The target was a bacterial deoxyuridine 5'-triphosphate nucleotidohydrolase.

Target sequence: MNADKIMIELKIKLLDESLAMPRYQHEGDAGLDLPSRIDFTLEPGERATIPTGIAVAIPRGYAGFVLIRSGLAARHGISCVNSPGLIDADYRGEIAVIMINTDKREPLHIHRGDRIAQLVIQKVEEATLLRVKELDETARGEGGFGSTGRAS

Starting nanobody, numbered sequentially along the chain: QVQLVESGGGLVQAGGSLRLSCAASGRNLSKYSFGWFRQAQGKEREFVATILAYDGSTYYTNSVKGRFTISRDDATNTVYLQMNSLKPEDTAIYYCAALNAGGGFSAREPDLYDYWGQGTQVTVSS

This is the structural model for those sequences.
Amino acid sequence: MNADKIMIELKIKLLDESLAMPRYQHEGDAGLDLPSRIDFTLEPGERATIPTGIAVAIPRGYAGFVLIRSGLAARHGISCVNSPGLIDADYRGEIAVIMINTDKREPLHIHRGDRIAQLVIQKVEEATLLRVKELDETARGEGGFGSTGRAS
Amino acid sequence: QVQLVESGGGLVQAGGSLRLSCAASGRNLSKYSFGWFRQAQGKEREFVATILAYDGSTYYTNSVKGRFTISRDDATNTVYLQMNSLKPEDTAIYYCAALNAGGGFSAREPDLYDYWGQGTQVTVSS
Repeated sequence: MNADKIMIELKIKLLDESLAMPRYQHEGDAGLDLPSRIDFTLEPGERATIPTGIAVAIPRGYAGFVLIRSGLAARHGISCVNSPGLIDADYRGEIAVIMINTDKREPLHIHRGDRIAQLVIQKVEEATLLRVKELDETARGEGGFGSTGRAS
Repeated sequence: QVQLVESGGGLVQAGGSLRLSCAASGRNLSKYSFGWFRQAQGKEREFVATILAYDGSTYYTNSVKGRFTISRDDATNTVYLQMNSLKPEDTAIYYCAALNAGGGFSAREPDLYDYWGQGTQVTVSS
């Protein structure tokens, strides 16, 4: 019995039919590559909303997360301003990447079709909210960022 | 930095026409998409029309399709909204806005726009 064949169906609309169909670059990749719809030079410190020409229909129970590709972040100092971008299951608009060039000197030259981001589809839970006056105690408690409340 | 100044608002009778102008100044204006938004008294600002930087495509909210036309003149850095067959429901303050790059759906979202004009009042009497 092979349970690894359960995959979701992701409907993709190409708002710009002259762009190639997006794909996962390697087998097992978590993210689907998103292209730039445009040529654009992102100057040092500049923020711009870059259209991808792609819209998706994410199934209920899932969300999409838009992340800058690690190579752009590491080598060029590129980030996604609303990192990560959240795509709800009922969103049918064009996916856009809100990019910022944090490099102090070098522009990023984006060419139409360049892979600028990735879309990760992830199962998400819809929580039932229970209002309480108090939360249970834990070893971490209100500690964060390497709390000293742990036994190490 | 981009500065936007609207003009051309006023009082007009239902069925009439009006042309709004938005004078843009600043650097790299060709990179910007421009939009018109409106806010009626007691309501949220809503999308009216946009013209995209990268291909000149235009998009309109359904209630103005066929009646309003957005255009831009790159020689004068002016964005226009031609409004025909005006209705009392079109009464609002009209704002010009600029967005660095942007696509068709993202350019409809007012929260994404970086630069805004002060607005011009359009009043359509019955």

All structures and outcomes described here were predicted by a structural model and have not been verified by experiment.

The first candidate was Tyr54Asn, in the binder's CDR2. The tyrosine had hydrogen-bonded to target Arg37 and packed against Arg37, Ile38 and Pro51. Predicted binding was reduced relative to the starting design, which remained the baseline. Asparagine kept only the contact with Ile38, probably because a short amide could match neither the reach nor the broad surface of the ring.

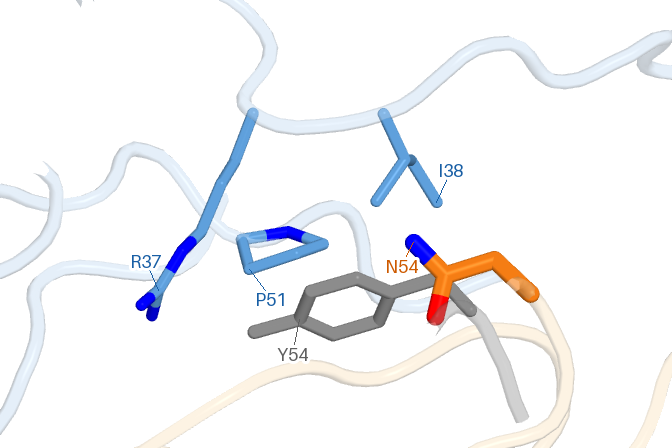
Tyr54Asn beside target Arg37, Ile38 and Pro51, with the old side chain in gray, the new one in orange and the target's residues in blue. Dashes in these pictures mark polar contacts in a single prediction; the text follows the consensus of the predictions, so the two can differ.

Tyr54Gln replaced the same ring, which lay against target Arg37, Ile38 and Pro51, with a longer amide. This candidate was inferior by the score. Glutamine also touched only Ile38, and the backbone hydrogen bond to target Glu94 passed from binder Gly104 to Phe105. The extra length recovered nothing, suggesting that the ring's shape and surface mattered.

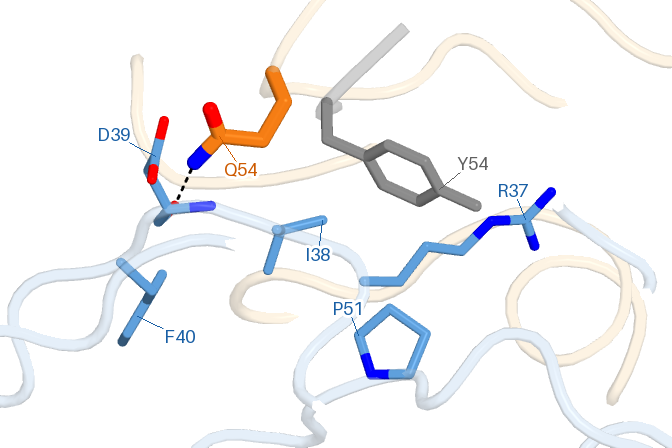
Tyr54Gln with target Arg37, Ile38, Asp39, Phe40 and Pro51.

Leu99Phe/Asn100Ile/Gly104Tyr changed three CDR3 positions. Leu99 had only grazed target Thr49, and the backbone of Gly104 had bonded to target Glu94. Asn100 had packed on target Ala48 and hydrogen-bonded to Glu46 and the backbones of Arg47 and Thr49. Predicted binding was greatly reduced, and the model could not place the nanobody with confidence. Lost polar bonds or added bulk might have been responsible, but no single swap could be blamed.

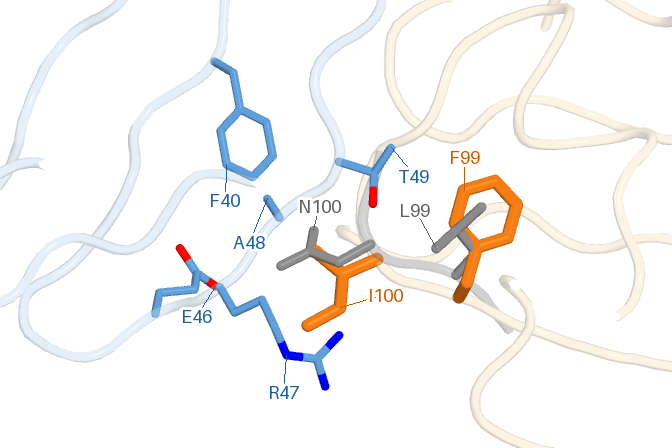
The Asn100Ile and Leu99Phe swaps near target Phe40, Glu46, Arg47, Ala48 and Thr49.

Next came Lys31Phe/Asn100Asp/Ser106Met. In CDR1, Lys31 had packed on target Phe40, bonded to the Thr41 backbone and formed a salt bridge with Glu46. Asn100 had also bonded to Glu46, while Ser106 had brushed target Thr49 and Ala96. The candidate was far inferior by the score, with no reliable pose. Removing a positive charge and adding a negative one beside Glu46 plausibly caused repulsion, although the swaps were not separated.

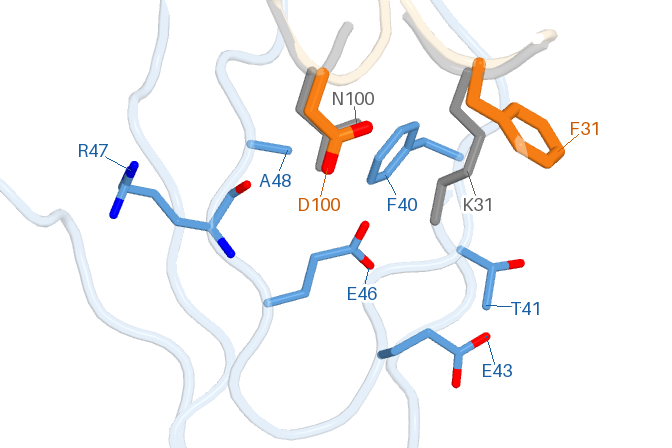
Asn100Asp and Lys31Phe, laid onto the earlier design's pose, with target Phe40, Thr41, Glu43, Glu46, Arg47 and Ala48.

Gly104Ser added a small side chain to a CDR3 residue that had held target Glu94 through its backbone alone. Predicted binding improved, and this candidate became the baseline. Serine kept the backbone bond, while binder Tyr54 lost its packing on target Pro51. The contacts did not explain the gain, though serine may have steadied the loop by being less flexible than glycine.

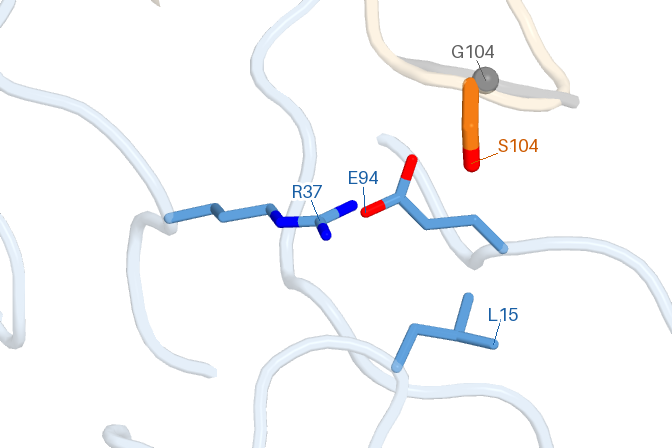
Gly104Ser with target Leu15, Arg37 and Glu94.

Arg108Gly removed a CDR3 side chain that had made no lasting contact with the target. The result was superior by the score, so the swap joined Gly104Ser in the baseline. Glycine made no steady contact either, but its neighbours shifted. Binder Ser104 gained a side-chain hydrogen bond to target Glu94, and binder Phe105 left target Gly93 and picked up Thr49 and Pro51. The benefit was presumably indirect, with glycine letting the loop settle more closely onto the target.

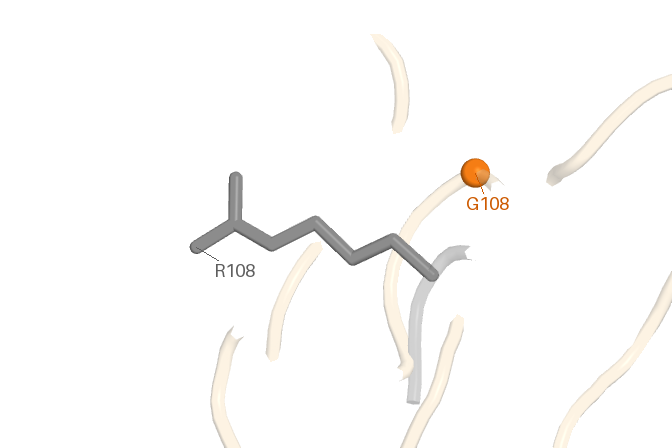
Arg108Gly, with no target residue close enough to be drawn.

Phe105Tyr added a hydroxyl to the CDR3 ring that rested on target Thr49, Pro51, Glu94 and Ala96. Predicted binding was sharply reduced. Tyrosine packed on Gly93 and Glu94, having left the rest of the patch. That largely nonpolar site probably offered the hydroxyl neither room nor a suitable partner.

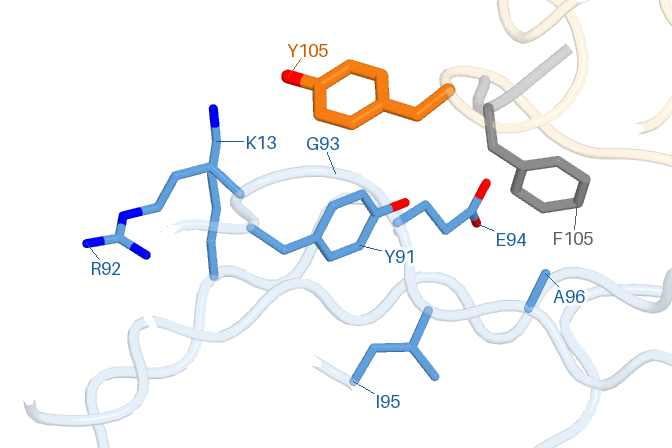
Phe105Tyr with target Tyr91, Gly93, Glu94, Ile95 and Ala96 among the surrounding residues.

Ser104Gly restored the original glycine where serine had come to bond to target Glu94 through both backbone and side chain. By the score, this was far inferior to the baseline. Only the backbone bond survived, and binder Phe105 moved off target Thr49 and Pro51 toward Tyr91. Serine thus seemed to help position the neighbouring ring as well as to engage Glu94.

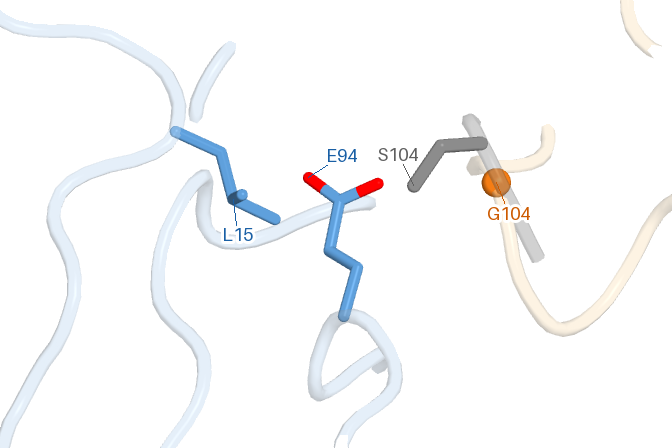
Ser104Gly beside target Leu15 and Glu94.

Asn28Lys/Lys31Ser/Asp114Gln combined two CDR1 swaps with one in CDR3. Asn28 had made no steady target contact, Lys31 had engaged target Phe40, Thr41 and Glu46, and Asp114 had formed a salt bridge with target Arg47. Predicted binding was improved, and all three swaps were carried into the baseline. Lys28 took over the salt bridge to Glu46 and the bond to the Thr41 backbone, and it packed on target Glu43 and Glu46. Ser31 stayed against Phe40, while Gln114 scarcely reached Arg47. The lysine may have approached the acidic patch better from its new position, but the individual contributions were unknown.

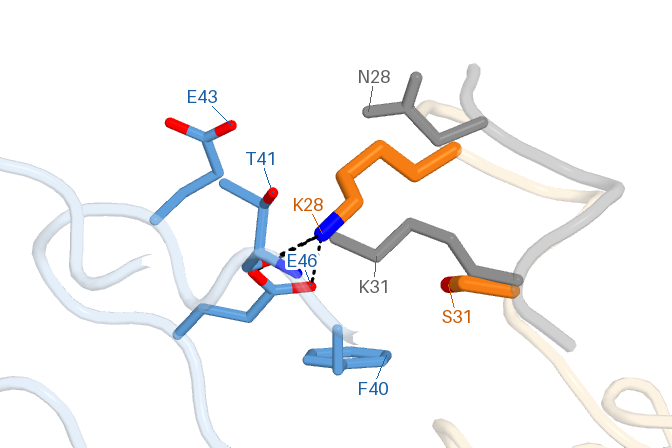
The Lys31Ser and Asn28Lys swaps with target Phe40, Thr41, Glu43 and Glu46.

In Ala101Pro/Phe105Tyr/Gln114Asn, all within CDR3, the outgoing alanine had packed on target Phe40 and the glutamine had grazed Arg47. The phenylalanine had covered target Thr49, Pro51, Glu94 and Ala96. This candidate proved far inferior by the score. Pro101 touched Phe40 and Thr49, Asn114 remained marginal, and Tyr105 shifted to target Tyr91, Gly93 and Glu94. The displaced ring echoed the earlier tyrosine result, although proline could also have strained the loop.

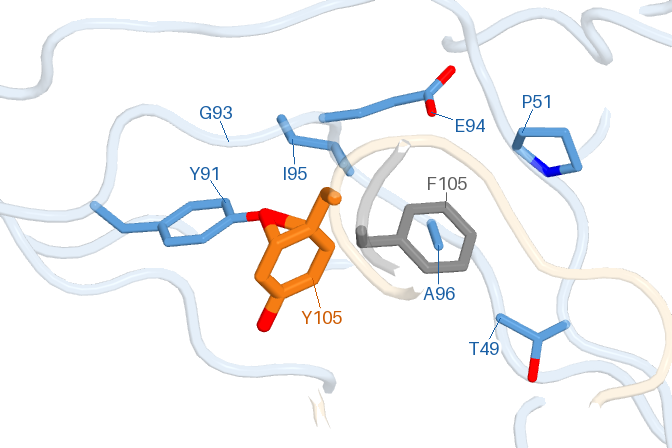
The Phe105Tyr swap with target Thr49, Pro51, Tyr91, Gly93, Glu94 and Ala96.

Ala101Leu/Ser104Gly/Leu112Phe also stayed within CDR3. Ala101 had rested on target Phe40, Ser104 had bonded to target Glu94, and Leu112 had lacked a steady contact. A large reduction in predicted binding followed. Leu101 reached target Ile38, Phe40 and Ala48, and Phe112 found target Ile98. However, Gly104 kept only the backbone bond, and binder Phe105 slid from target Pro51 toward Tyr91 and Gly93. The added hydrophobic contacts apparently could not offset the disturbed loop, though their own value was not isolated.

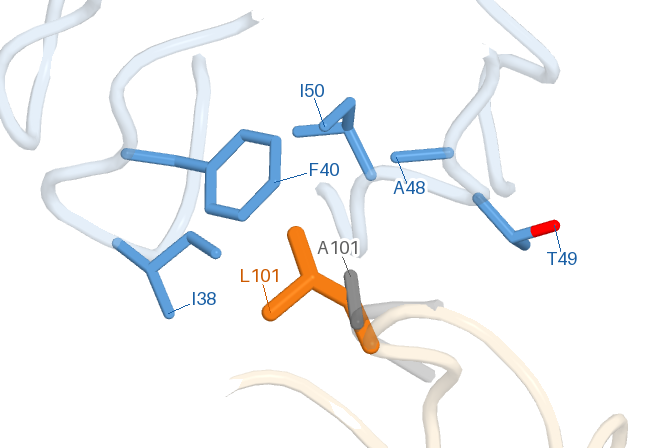
The Ala101Leu swap with target Ile38, Phe40, Ala48, Thr49 and Ile50.

Ser104Arg put a long, positive side chain in place of the serine bonded to target Glu94. It was inferior by the score. Despite the complementary charge, arginine formed no salt bridge and made only glancing contact with Glu94. The position appeared to suit a short hydrogen-bond donor held close to the backbone.

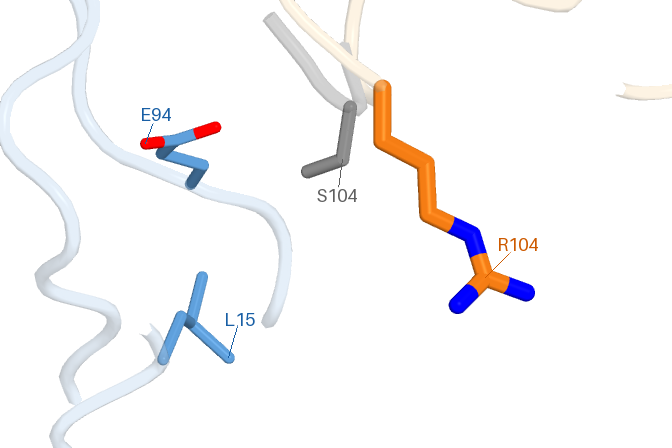
Ser104Arg beside target Leu15 and Glu94.

Ser104Gly was then tried alone on the baseline containing Lys28, again removing the hydroxyl that bonded to target Glu94. Predicted binding was reduced, though less severely than when this swap was first tried. Glycine hardly touched Glu94, having lost even the backbone bond. This supported the idea that serine held this part of CDR3 in place.

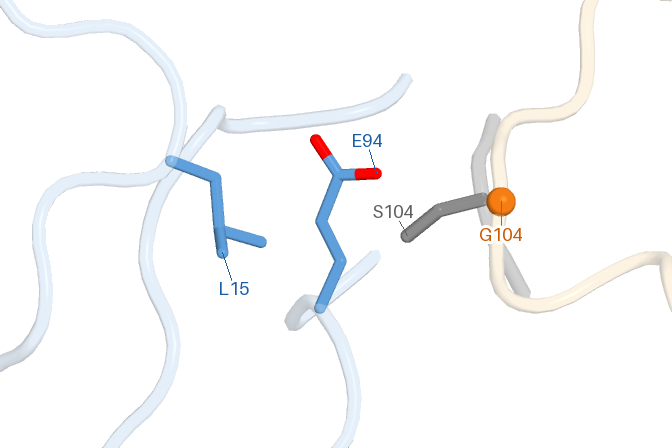
Ser104Gly on the Lys28 baseline, with target Leu15 and Glu94.

Gly102Leu introduced a side chain where CDR3 had made a backbone-to-backbone hydrogen bond with target Thr49. The score placed this candidate far below the baseline. The bond persisted, but leucine gained no packing, and binder Phe105 lost target Pro51. The loop probably needed glycine's small size or unusual backbone freedom to lie against the target strand.

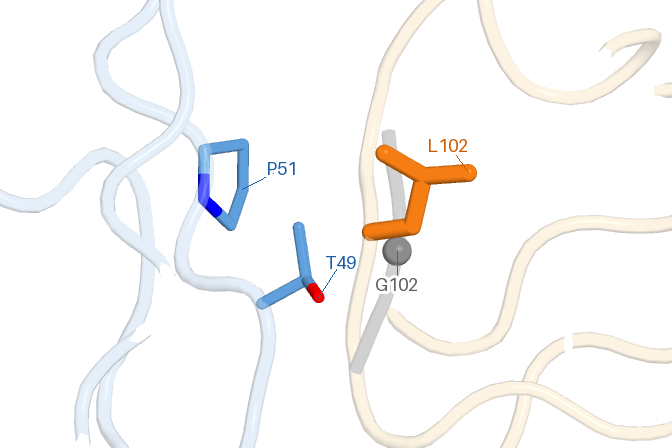
Gly102Leu near target Thr49 and Pro51.

Phe105Tyr was also tested by itself on this baseline, where the ring still lay on target Thr49, Pro51, Glu94 and Ala96. Predicted binding was heavily reduced. Tyrosine held Glu94 and Ala96 but lost Thr49 and Pro51. Its position varied among the tyrosine candidates, yet it always left these two residues, suggesting that the hydroxyl prevented the ring from seating there.

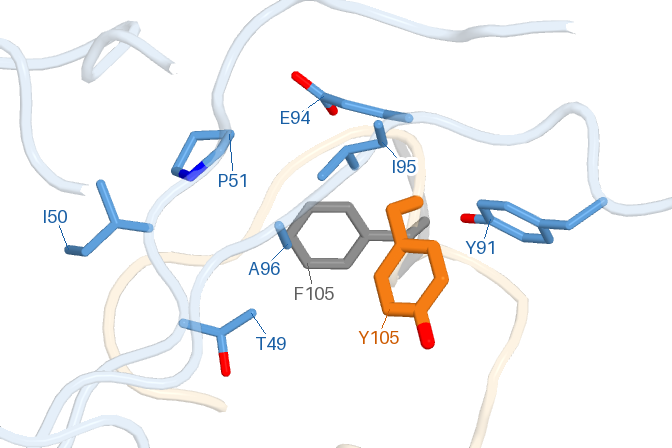
Phe105Tyr with target Thr49, Ile50, Pro51, Tyr91, Glu94 and Ala96.

Asn100Arg replaced a CDR3 residue that had packed on target Phe40 and Ala48 and bonded to Glu46 and the backbones of Arg47 and Thr49. The candidate was inferior by the score. Arginine kept the packing and the Thr49 bond and formed a salt bridge with Glu46, but lost the Arg47 bond. Meanwhile, binder Lys28 gave up target Thr41 and Glu46 and paired with Glu43. The new salt bridge therefore seemed to come at the expense of an existing one.

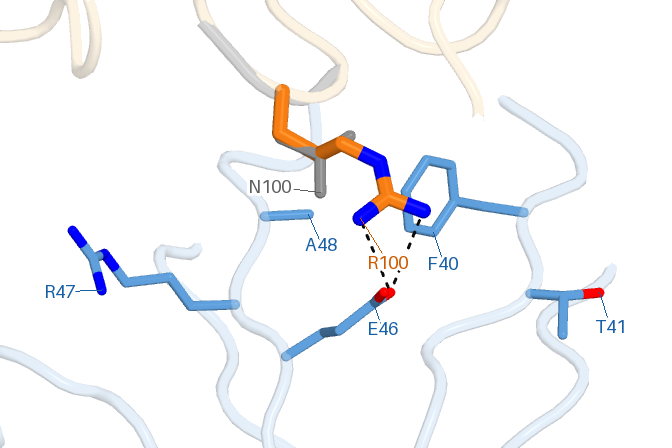
Asn100Arg with target Phe40, Thr41, Glu46, Arg47 and Ala48.

Gly102Val placed a branched side chain on the residue whose backbone had paired with target Thr49. Here predicted binding was greatly reduced. Valine lost that bond and only skimmed Thr49, while binder Phe105 came away from target Pro51 and Ala96. As with leucine, a side chain here seemed to disturb the loop enough to unseat the ring.

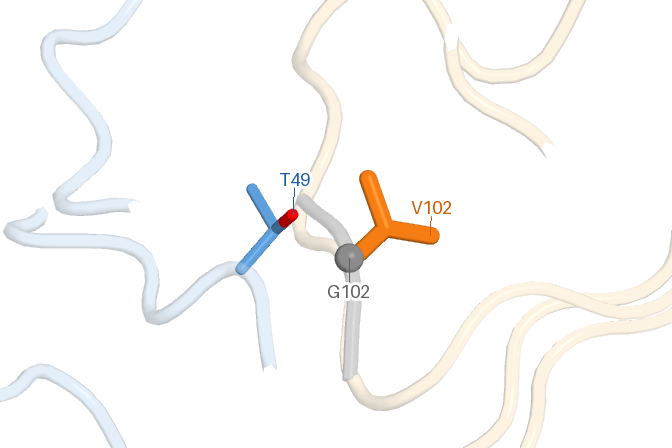
Gly102Val beside target Thr49.

Asn100Ile, now on its own, exchanged the amide bonded to target Glu46 and the Arg47 backbone for a hydrocarbon of similar size. It was far inferior by the score. Isoleucine packed on target Phe40, Glu46 and Ala48 and kept the backbone bond to Thr49, but the side-chain hydrogen bonds disappeared, and binder Ser31 lost target Phe40. Covering polar groups without bonding to them was the likely cost.

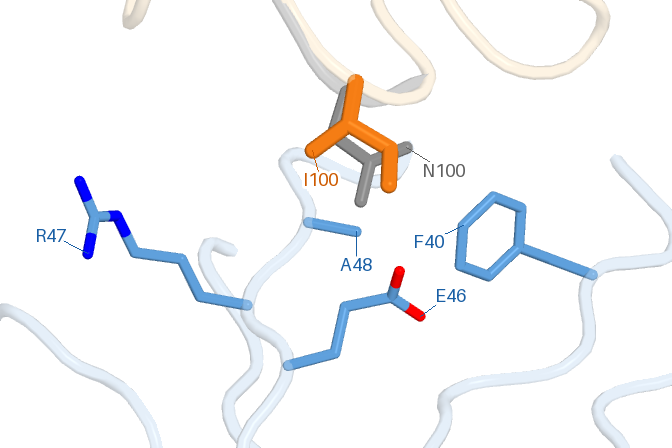
Asn100Ile with target Phe40, Glu46, Arg47 and Ala48.

The best design overall carried Asn28Lys/Lys31Ser/Gly104Ser/Arg108Gly/Asp114Gln. It was far superior to the starting nanobody by the score, and its interface was predicted with confidence.

Final sequence: QVQLVESGGGLVQAGGSLRLSCAASGRKLSSYSFGWFRQAQGKEREFVATILAYDGSTYYTNSVKGRFTISRDDATNTVYLQMNSLKPEDTAIYYCAALNAGGSFSAGEPDLYQYWGQGTQVTVSS

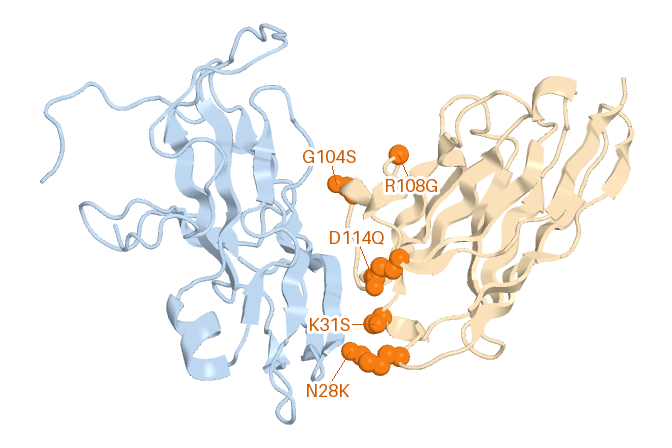
The whole final complex, with the target in pale blue, the binder in pale orange and the side chains that differ from the start as orange spheres.

The predictions favored a binder whose CDR3 lay closely along the target strand around Thr49. That meant a compact amide at binder position 100, bonding to target Glu46 and the Arg47 backbone, and glycine at 102, pairing with the Thr49 backbone. Serine at 104 supplied a short donor for target Glu94, and phenylalanine at 105 covered target Thr49, Pro51, Glu94 and Ala96. Glycine at 108 appeared to help this arrangement from outside the interface. Alanine at 101 sat against target Phe40, and its replacements were tested only in combination.

Outside CDR3, the predictions favored a lysine facing target Glu46, placed at binder position 28 in the best design, with Ser31 against target Phe40. The salt bridge to target Arg47 could be given up in that combination. Tyrosine was preferred to either amide at binder position 54, although by the end it packed only on target Ile38.

The changes to avoid, on these predictions, were a hydroxyl on the binder's ring at 105, bulk at 102, glycine or arginine at 104, and isoleucine or arginine at 100. Added hydrophobic contacts or a new salt bridge brought no net gain when they came with the loss of existing hydrogen bonds or the displacement of binder Phe105.